# Mutating an antibody Fv against Candida albicans ribosomal protein eL22

Target, large ribosomal subunit protein eL22: MAPVTSKKSKSVKKFVVDVAAPVENDVFDQESYVKYLVEHVKVDGIVGNLGNDISITAESDNKVVVVVSGNGSFSGKYLKYLTKKYLKKNQIRDWIRFVSVKQNQYKLQFYAVAEDDEEEEDEE

Starting Fv, with heavy (HC) and light (LC) chains each numbered sequentially: VH: QVQLVQSGAEVKKPGASVKVSCKAFGYTTKKHNIHWVRQAPGQGLEWVGWIHPGLGLINYAQKFQGRVTMTRDTSISTAYMELSRLRSDDTAVYYCARWRFKYKYFDIWGQGTMVTVSS VL: DIQMTQSPSSVSASVGDRVTIACRASESNDSYLNWYQQRPGKAPQLLIYAASSLHSGVPSRFSGSGSGTDFTLTINSLQPEDFATYYCQQSYILATTFGGGTKLEIK

Computed backbone of the complex, before any changes:
Amino acid sequence: MAPVTSKKSKSVKKFVVDVAAPVENDVFDQESYVKYLVEHVKVDGIVGNLGNDISITAESDNKVVVVVSGNGSFSGKYLKYLTKKYLKKNQIRDWIRFVSVKQNQYKLQFYAVAEDDEEEEDEE
Amino acid sequence: QVQLVQSGAEVKKPGASVKVSCKAFGYTTKKHNIHWVRQAPGQGLEWVGWIHPGLGLINYAQKFQGRVTMTRDTSISTAYMELSRLRSDDTAVYYCARWRFKYKYFDIWGQGTMVTVSS
Amino acid sequence: DIQMTQSPSSVSASVGDRVTIACRASESNDSYLNWYQQRPGKAPQLLIYAASSLHSGVPSRFSGSGSGTDFTLTINSLQPEDFATYYCQQSYILATTFGGGTKLEIK
């Protein structure tokens, strides 16, 4: 009798944002950021309902983790977009940039205040 | 114990400048924003701006743009607020306060510095 | 900017009374609403943060409630030390603003 194998689940994507630097400098609330993401991620054009396919959590090591399973439509560019909106809402966008460390891994980093533009480093 | 101690009262003439200091004791002063809030006699509280001592970041209320400068000296755990081109309606008690970014409140206030602007 | 309207501007009450102070925001603060007490000649002190959380050392006779735009501070069984001015503060956006204050006076 051949074993019944379940169909392989669709791939799981994991996005990690390291928020240690701004948290350690008391200019960022990790739990507030997670709440913002949960409330503003659109699934099928609807905000506030992540369904079963997207999970967003605050980890104890100053990391925010987004787990996307199945056909959930979520990208690093979308995470960057929402994060920039959150930083702007909290009026700290001018001091903090969203930097890619490697694929699907990011950090919030301070930069020196400059008169030059705040050129985005989203073009890896 | 954790506290903020401000410089003493000042009397100034219109057109002058005043610089108020706020020295922190009992905590790591580089990591927390210091806000400045003023209160004219018999009036409510008015936010002036903030400085992050460790990073040197600043933000001023629009009303005070161009007249206020916030600085710090981390070696002595002290923040400063300077207000220029003083006028009589700048007469107020000026407070410094420590901001806690988690839940966003002021948990420790200085004792206040009375600044009187009179001709 | 988020405008904060506090009412009433003053209240006369007796020791033992219950007092309720209201604070209304021009747009939603979620739960980022704080209450401060200021005694005459003193700096303000935090009572309530996040709309309803008591700050360390604050007596349980103080309570806060509300979310969005409508918030309330309630003081049960007033004590002599409670006669002071009370301010709400929105901290939803960094340009924090205060209500106009409520002076609580002894009757």
């Amino acid at each position: 009798m051949a074993p019944v194998t379940s169909k392989k689940s669709k791939s799981v994507k994991k996005f990690v944002v390291d928020v240690a630097a701004p948290v350690e400098n008391d200019v960022f609330d990790q739990e507030s950021y997670v709440k913002y993401l949960v409330e503003h991620v659109k699934v099928d054009g609807i905000v506030g309902n992540l369904g079963n396919d997207i999970s967003i959590t605050a980890e104890s090591d100053n990391k925010v983790v987004v787990v996307v399973s199945g056909n959930g439509s979520f990208s690093g560019k979308y995470l960057k977009y929402l994060t920039k909106k959150y930083l702007k809402k909290n009026q700290i966008r001018d001091w903090i940039r969203f930097v890619s460390v490697k694929q699907n891994q990011y950090k919030l980093q301070f930069y020196a205040v400059a008169e030059d533009d705040e050129e985005e480093e989203d073009e890896e | 114990q954790v506290q903020l101690v401000q410089s003493g009262a000042e009397v100034k003439k219109p057109g002058a400048s005043v610089k108020v200091s706020c020295k922190a004791f009992g905590y790591t002063t580089k990591k927390h924003n210091i806000h400045w809030v003023r209160q004219a006699p018999g009036q409510g509280l008015e936010w002036v701006g903030w400085i992050h001592p460790g990073l040197g970041l600043i933000n001023y209320a629009q009303k005070f743009q161009g007249r206020v400068t916030m600085t710090r000296d981390t070696s002595i755990s002290t923040a400063y607020m300077e207000l220029s081109r003083l006028r009589s309606d700048d007469t107020a008690v000026y407070y410094c306060a420590r901001w806690r970014f988690k839940y966003k409140y002021f948990d420790i206030w200085g004792q206040g510095t009375m600044v009187t602007v009179s001709s | 900017d988020i405008q904060m309207t506090q009412s009433p501007s003053s209240v006369s009450a007796s020791v033992g009374d219950r007092v309720t102070i209201a604070c209304r925001a021009s747009e939603s603060n979620d739960s980022y609403l704080n209450w401060y007490q200021q005694r005459p000649g003193k700096a303000p002190q935090l009572l309530i943060y996040a709309a309803s959380s008591l700050h360390s050392g604050v007596p349980s006779r103080f309570s806060g409630s509300g979310s969005g735009t409508d918030f309330t501070l309630t003081i049960n069984s007033l004590q002599p030390e409670d006669f002071a001015t009370y301010y709400c503060q929105q901290s939803y956006i960094l340009a924090t603003t205060f209500g106009g204050g409520t002076k609580l006076e002894i009757k």

Every structure and effect described here came from a computed prediction of the interface, and none was measured.

## The LC loop CDR-L3 and the HC loop CDR-H3

The first mutant carried LC Ala95His, where the alanine's backbone had hydrogen-bonded to target Gln91. The mutation appeared inconsequential for predicted binding. Histidine rested against Gln91 without that bond, perhaps an even trade, and the starting design remained the reference.

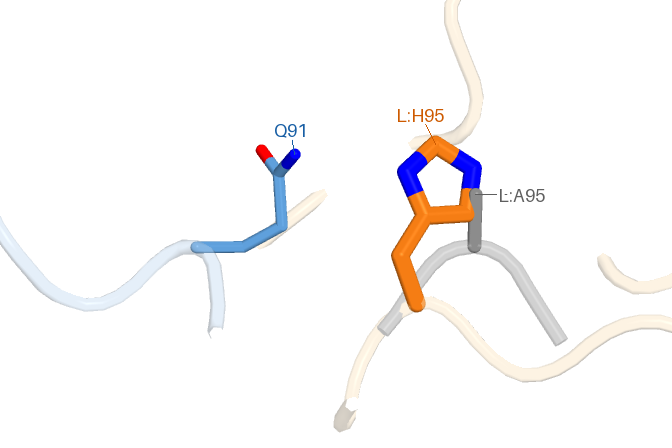
LC Ala95His beside target Gln91, with the old side chain gray, the new one orange and the target blue. Each close-up shows one of several predicted models, with close polar atoms joined by dashes; the discussion ignores those that don't recur across predictions.

Next came HC Asn33Asp, HC Phe101Trp and LC Leu94Ile together. The phenylalanine had lain against target Asp26, Val27 and Phe28, while the asparagine grazed Val27 and the leucine grazed Asn90 and Gln91. Predicted engagement of the target persisted essentially unchanged. Tryptophan additionally reached target Asn90 and Ile92, but the new aspartate sat near target Asp26, where repulsion may have offset any gain.

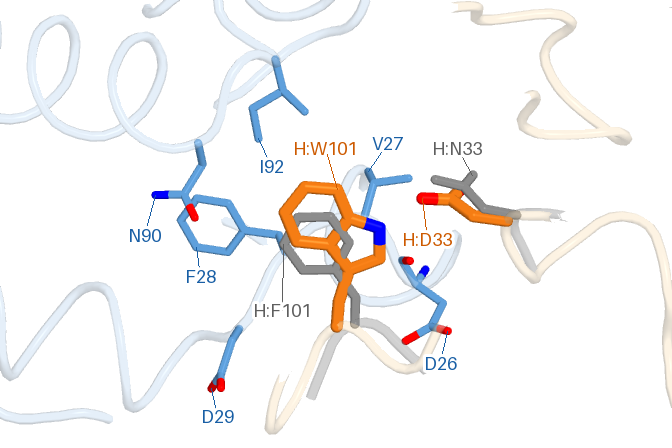
HC Phe101Trp and Asn33Asp with target Asp26 to Asp29, Asn90 and Ile92.

LC Tyr92Trp enlarged a ring that leaned on target Lys89. It left modelled binding about as it was. Tryptophan met the same lysine, suggesting that either aromatic served.

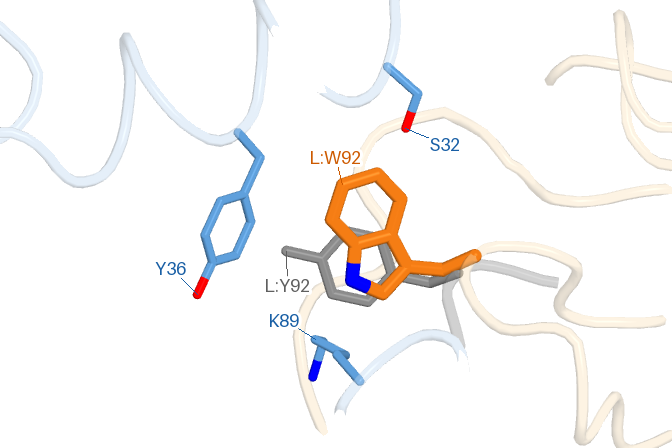
LC Tyr92Trp near target Ser32, Tyr36 and Lys89, with the old binder overlaid on the new pose.

HC Phe101Trp was then made alone, again replacing the ring against target Asp26, Val27 and Phe28. Under this mutation, predicted binding was far better, and the mutant became the reference. Tryptophan kept the backbone hydrogen bond to Asp26 and extended to target Asp29 and Ile92, while HC Arg100 gained a salt bridge to Asp26. The larger ring probably filled this partly hydrophobic patch more completely, a benefit that one or both of its earlier companions had apparently masked.

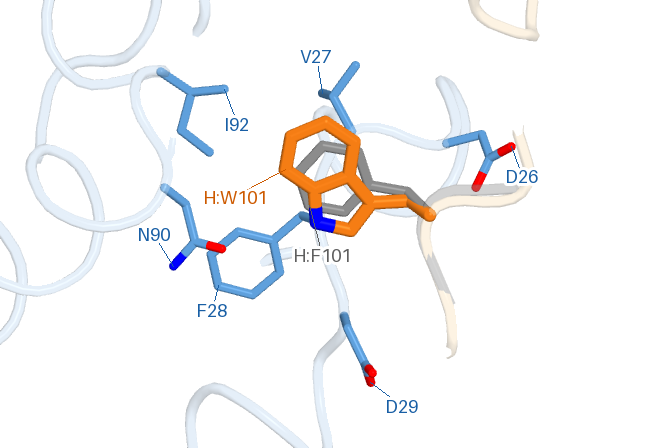
HC Phe101Trp among target Asp26 to Asp29, Asn90 and Ile92.

## The target's acidic stretch and Trp95 patch

HC Lys31Thr removed a lysine that only brushed target Glu24, Asn25 and Asp26. Predicted affinity fell. Threonine brushed the same residues, but the salt bridge from HC Arg100 disappeared. A positive charge near this acidic stretch plausibly helped even without close contact.

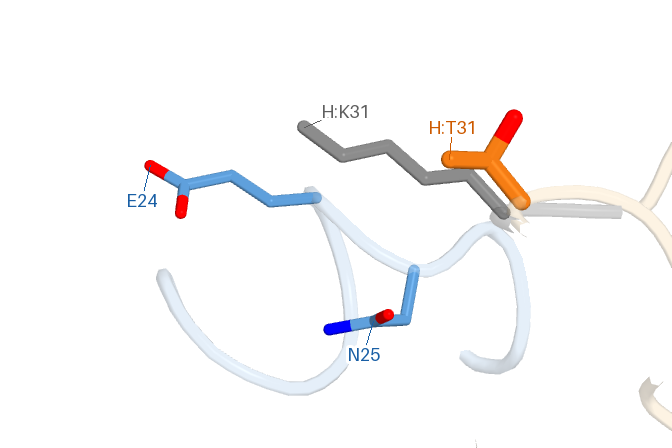
HC Lys31Thr beside target Glu24 and Asn25.

The next mutant combined HC Leu57Phe, LC Asp30Ser and LC Leu94Ile. The old residues had, respectively, touched target Trp95, formed a salt bridge with Lys35 and touched Gln91. Introducing the three left expected affinity about level. Phenylalanine added target Phe110, serine held Lys35 through a backbone hydrogen bond, and isoleucine stayed on Gln91, so small gains and losses may have cancelled.

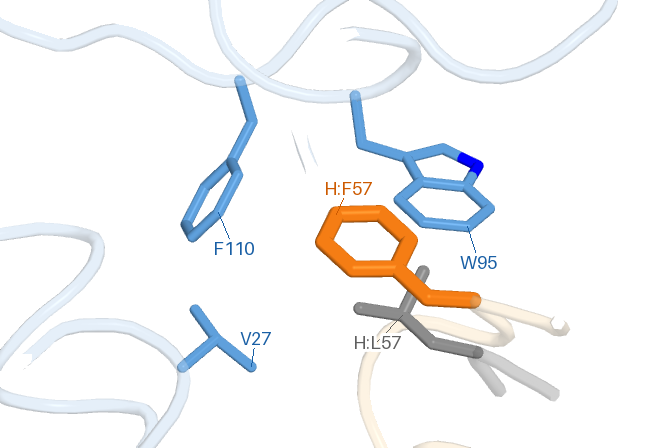
HC Leu57Phe with target Val27, Trp95 and Phe110.

HC Lys102Asp reversed the charge of a residue that lay along target Asp29 and paired with Glu31. It appeared severely detrimental to predicted binding. No reliable pose emerged, though repulsion between the aspartate and those two carboxylates was a likely cause.

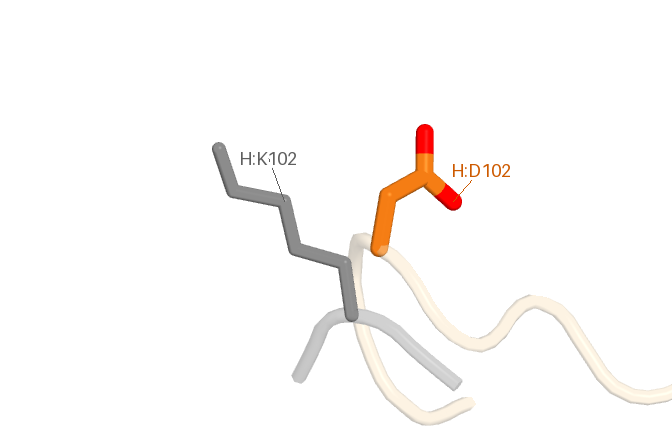
HC Lys102Asp, with the old binder overlaid on the new pose.

HC Lys102Arg kept the positive charge facing target Asp29 and Glu31. Modelled engagement waned. Arginine preserved the Glu31 salt bridge but lost the packing against Asp29, and HC Arg100 let go of target Asp26. Charge alone seemed insufficient, and the bulkier guanidinium group may have fitted less well.

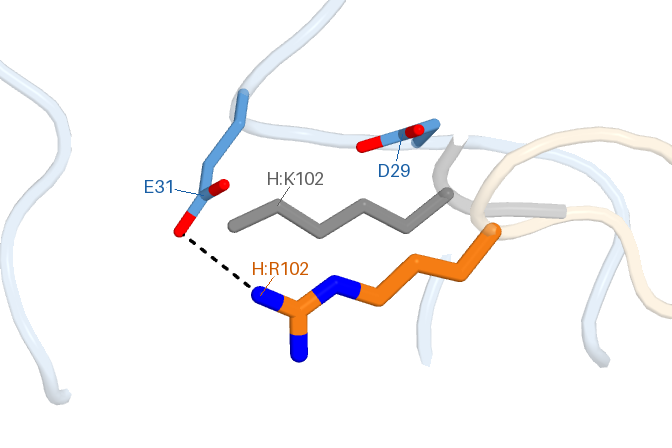
HC Lys102Arg with target Asp29 and Glu31.

HC Leu57Met replaced a leucine whose only partner was target Trp95. It strengthened predicted binding and joined HC Trp101 in the reference. The pose shifted, and methionine contacted target Val27, Ile92, Trp95 and Phe110. Its longer, flexible side chain probably spread across this hydrophobic patch more readily than branched leucine.

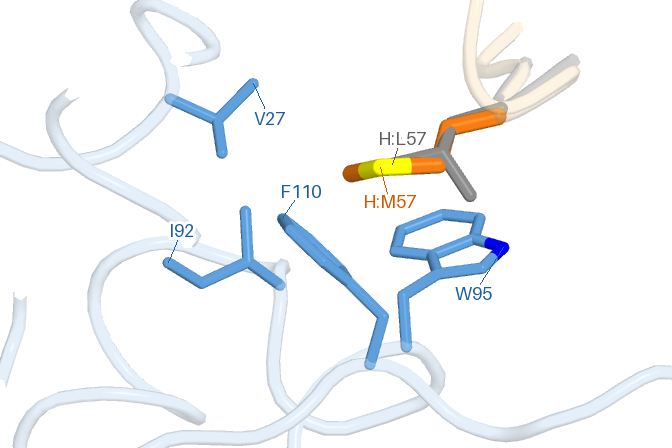
HC Leu57Met among target Val27, Ile92, Trp95 and Phe110.

## Around target Asn90 and Asp26

LC Leu94Asn put a polar amide where leucine had rested on target Gln91. Computed binding was largely unaffected. Asparagine instead hydrogen-bonded to the backbone of target Asn90, apparently a comparable interaction.

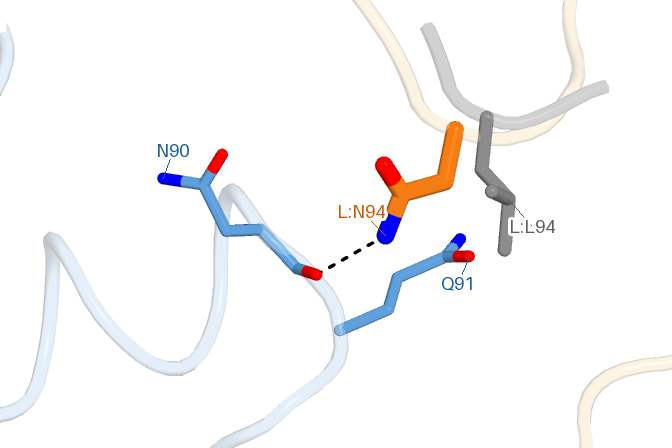
LC Leu94Asn beside target Asn90 and Gln91.

HC Trp101Asn shrank a side chain that by now spanned target Asp26 to Asp29, Asn90 and Ile92. With this change, predicted affinity dropped. In a shifted pose, asparagine retained the backbone hydrogen bond but touched only Asp26 and Val27. This suggested that the broad ring surface supplied tryptophan's advantage.

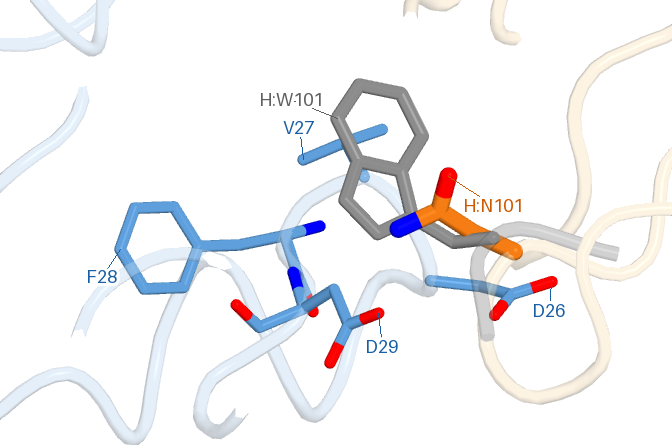
HC Trp101Asn near target Asp26 to Asp29, with the old binder overlaid on the new pose.

## CDR-H2 and its neighbors

HC Ile58Met altered a residue in only glancing contact with target Trp95. Introducing it left expected affinity roughly unchanged. Although the pose moved, methionine stayed just as peripheral, which probably explained the indifference.

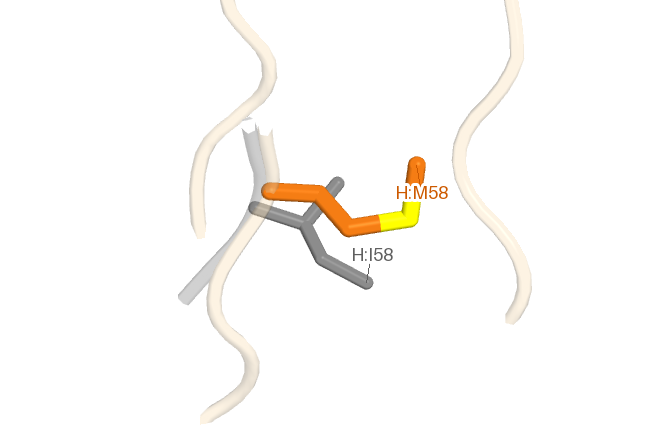
HC Ile58Met in close-up.

HC Ile58Met was next combined with HC Asn33Tyr and HC Lys104Leu. The isoleucine and asparagine had skimmed target Trp95 and Val27, respectively, and the lysine had hydrogen-bonded to Asn90. The combination appeared highly detrimental to predicted binding. There was no trustworthy pose to inspect. Since HC Met58 alone had been tolerated, crowding by tyrosine or loss of the lysine seemed likelier causes, but they could not be separated.

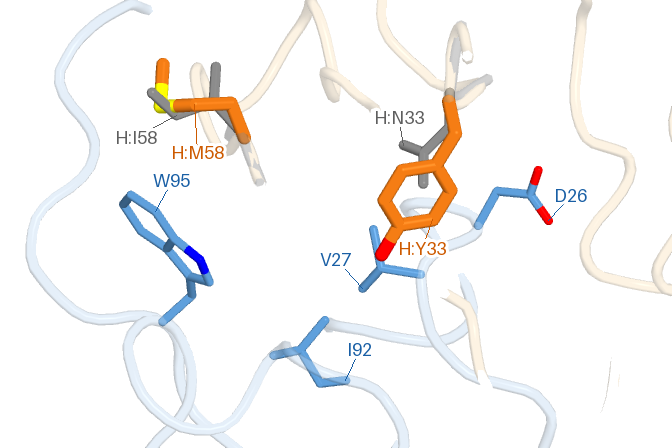
HC Asn33Tyr and Ile58Met near target Asp26, Val27, Ile92 and Trp95, with the old binder overlaid on the new pose.

HC His52Asn replaced a histidine that hydrogen-bonded to the backbone of target Asn25 and nestled against Asn25 and Val27. Predicted engagement waned sharply. The complex could not be placed with confidence, but the smaller amide presumably failed to supply both the bond and the ring's packing.

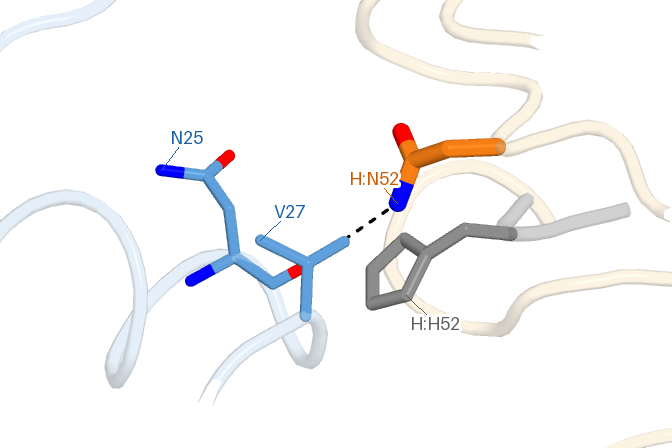
HC His52Asn with target Asn25 and Val27.

Another mutant carried HC Asn33Leu, Leu55Val and Met57Phe. The asparagine had grazed target Val27, the leucine had touched Asn25 and Phe110, and the methionine had covered Val27, Ile92, Trp95 and Phe110. Together they strengthened modelled binding, and all three entered the reference. In a shifted pose, phenylalanine lay against target Trp95, Phe110, Tyr111 and Val113, valine kept only Phe110, and the new leucine still just grazed Val27. The smaller valine may have made room for the ring, although no single mutation could be credited.

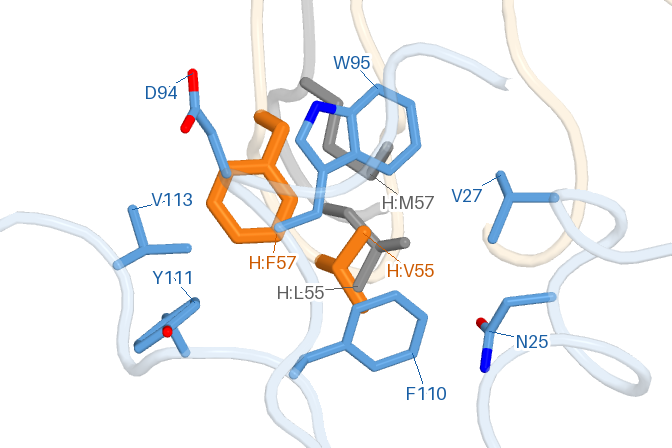
HC Met57Phe and Leu55Val with target Asn25, Val27, Trp95, Phe110, Tyr111 and Val113.

HC Trp50Val, Trp99Tyr and Arg100Tyr were then made together. HC Trp50 had pressed on target Trp95, while HC Trp99 brushed target Asp26 and HC Arg100 formed a salt bridge with it. Under these mutations, predicted binding was about the same, and the reference stood. Valine made no consistent contact, and both tyrosines merely skimmed Asp26. New contacts, including a salt bridge from HC Lys102 to target Asp29, may have compensated.

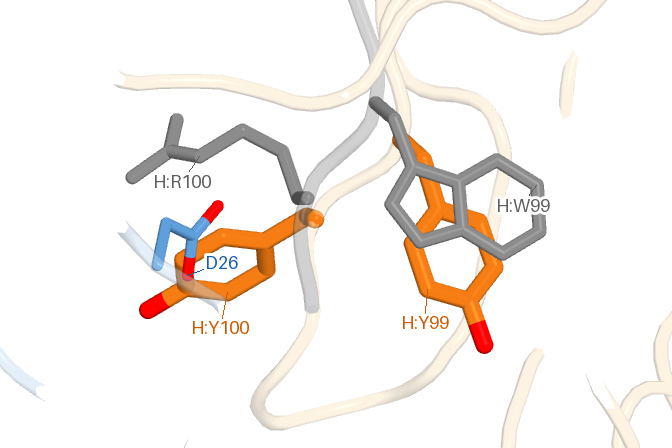
HC Arg100Tyr and Trp99Tyr beside target Asp26.

## The whole interface

The best design carried HC Asn33Leu, Leu55Val, Leu57Phe and Phe101Trp. It was predicted to bind far better than the start, with a confidently modelled interface.

Its sequence: VH: QVQLVQSGAEVKKPGASVKVSCKAFGYTTKKHLIHWVRQAPGQGLEWVGWIHPGVGFINYAQKFQGRVTMTRDTSISTAYMELSRLRSDDTAVYYCARWRWKYKYFDIWGQGTMVTVSS VL: DIQMTQSPSSVSASVGDRVTIACRASESNDSYLNWYQQRPGKAPQLLIYAASSLHSGVPSRFSGSGSGTDFTLTINSLQPEDFATYYCQQSYILATTFGGGTKLEIK

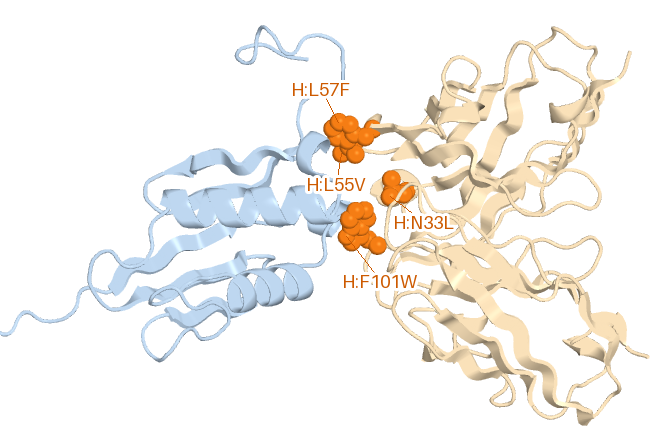
The final complex, with the target pale blue, the binder pale orange and side chains that differ from the start as orange spheres.

The predictions favored an interface carried by the HC. They preferred tryptophan at HC 101, spanning target Asp26 to Phe28 and Ile92, and histidine at HC 52 against target Asn25. At HC 57 they favored broad hydrophobic coverage around target Trp95 and Phe110, from methionine or, alongside HC Val55 and Leu33, phenylalanine. Lysines at HC 31 and 102 suited the target's acidic stretch from Glu24 to Glu31.

The same predictions argued against aspartate or even arginine at HC 102, threonine at HC 31, asparagine at HC 52 or 101, and the combination containing HC Tyr33 and Leu104. Single mutations at HC 58 and LC 92, 94 and 95 made little computed difference, so those positions appeared to offer more freedom.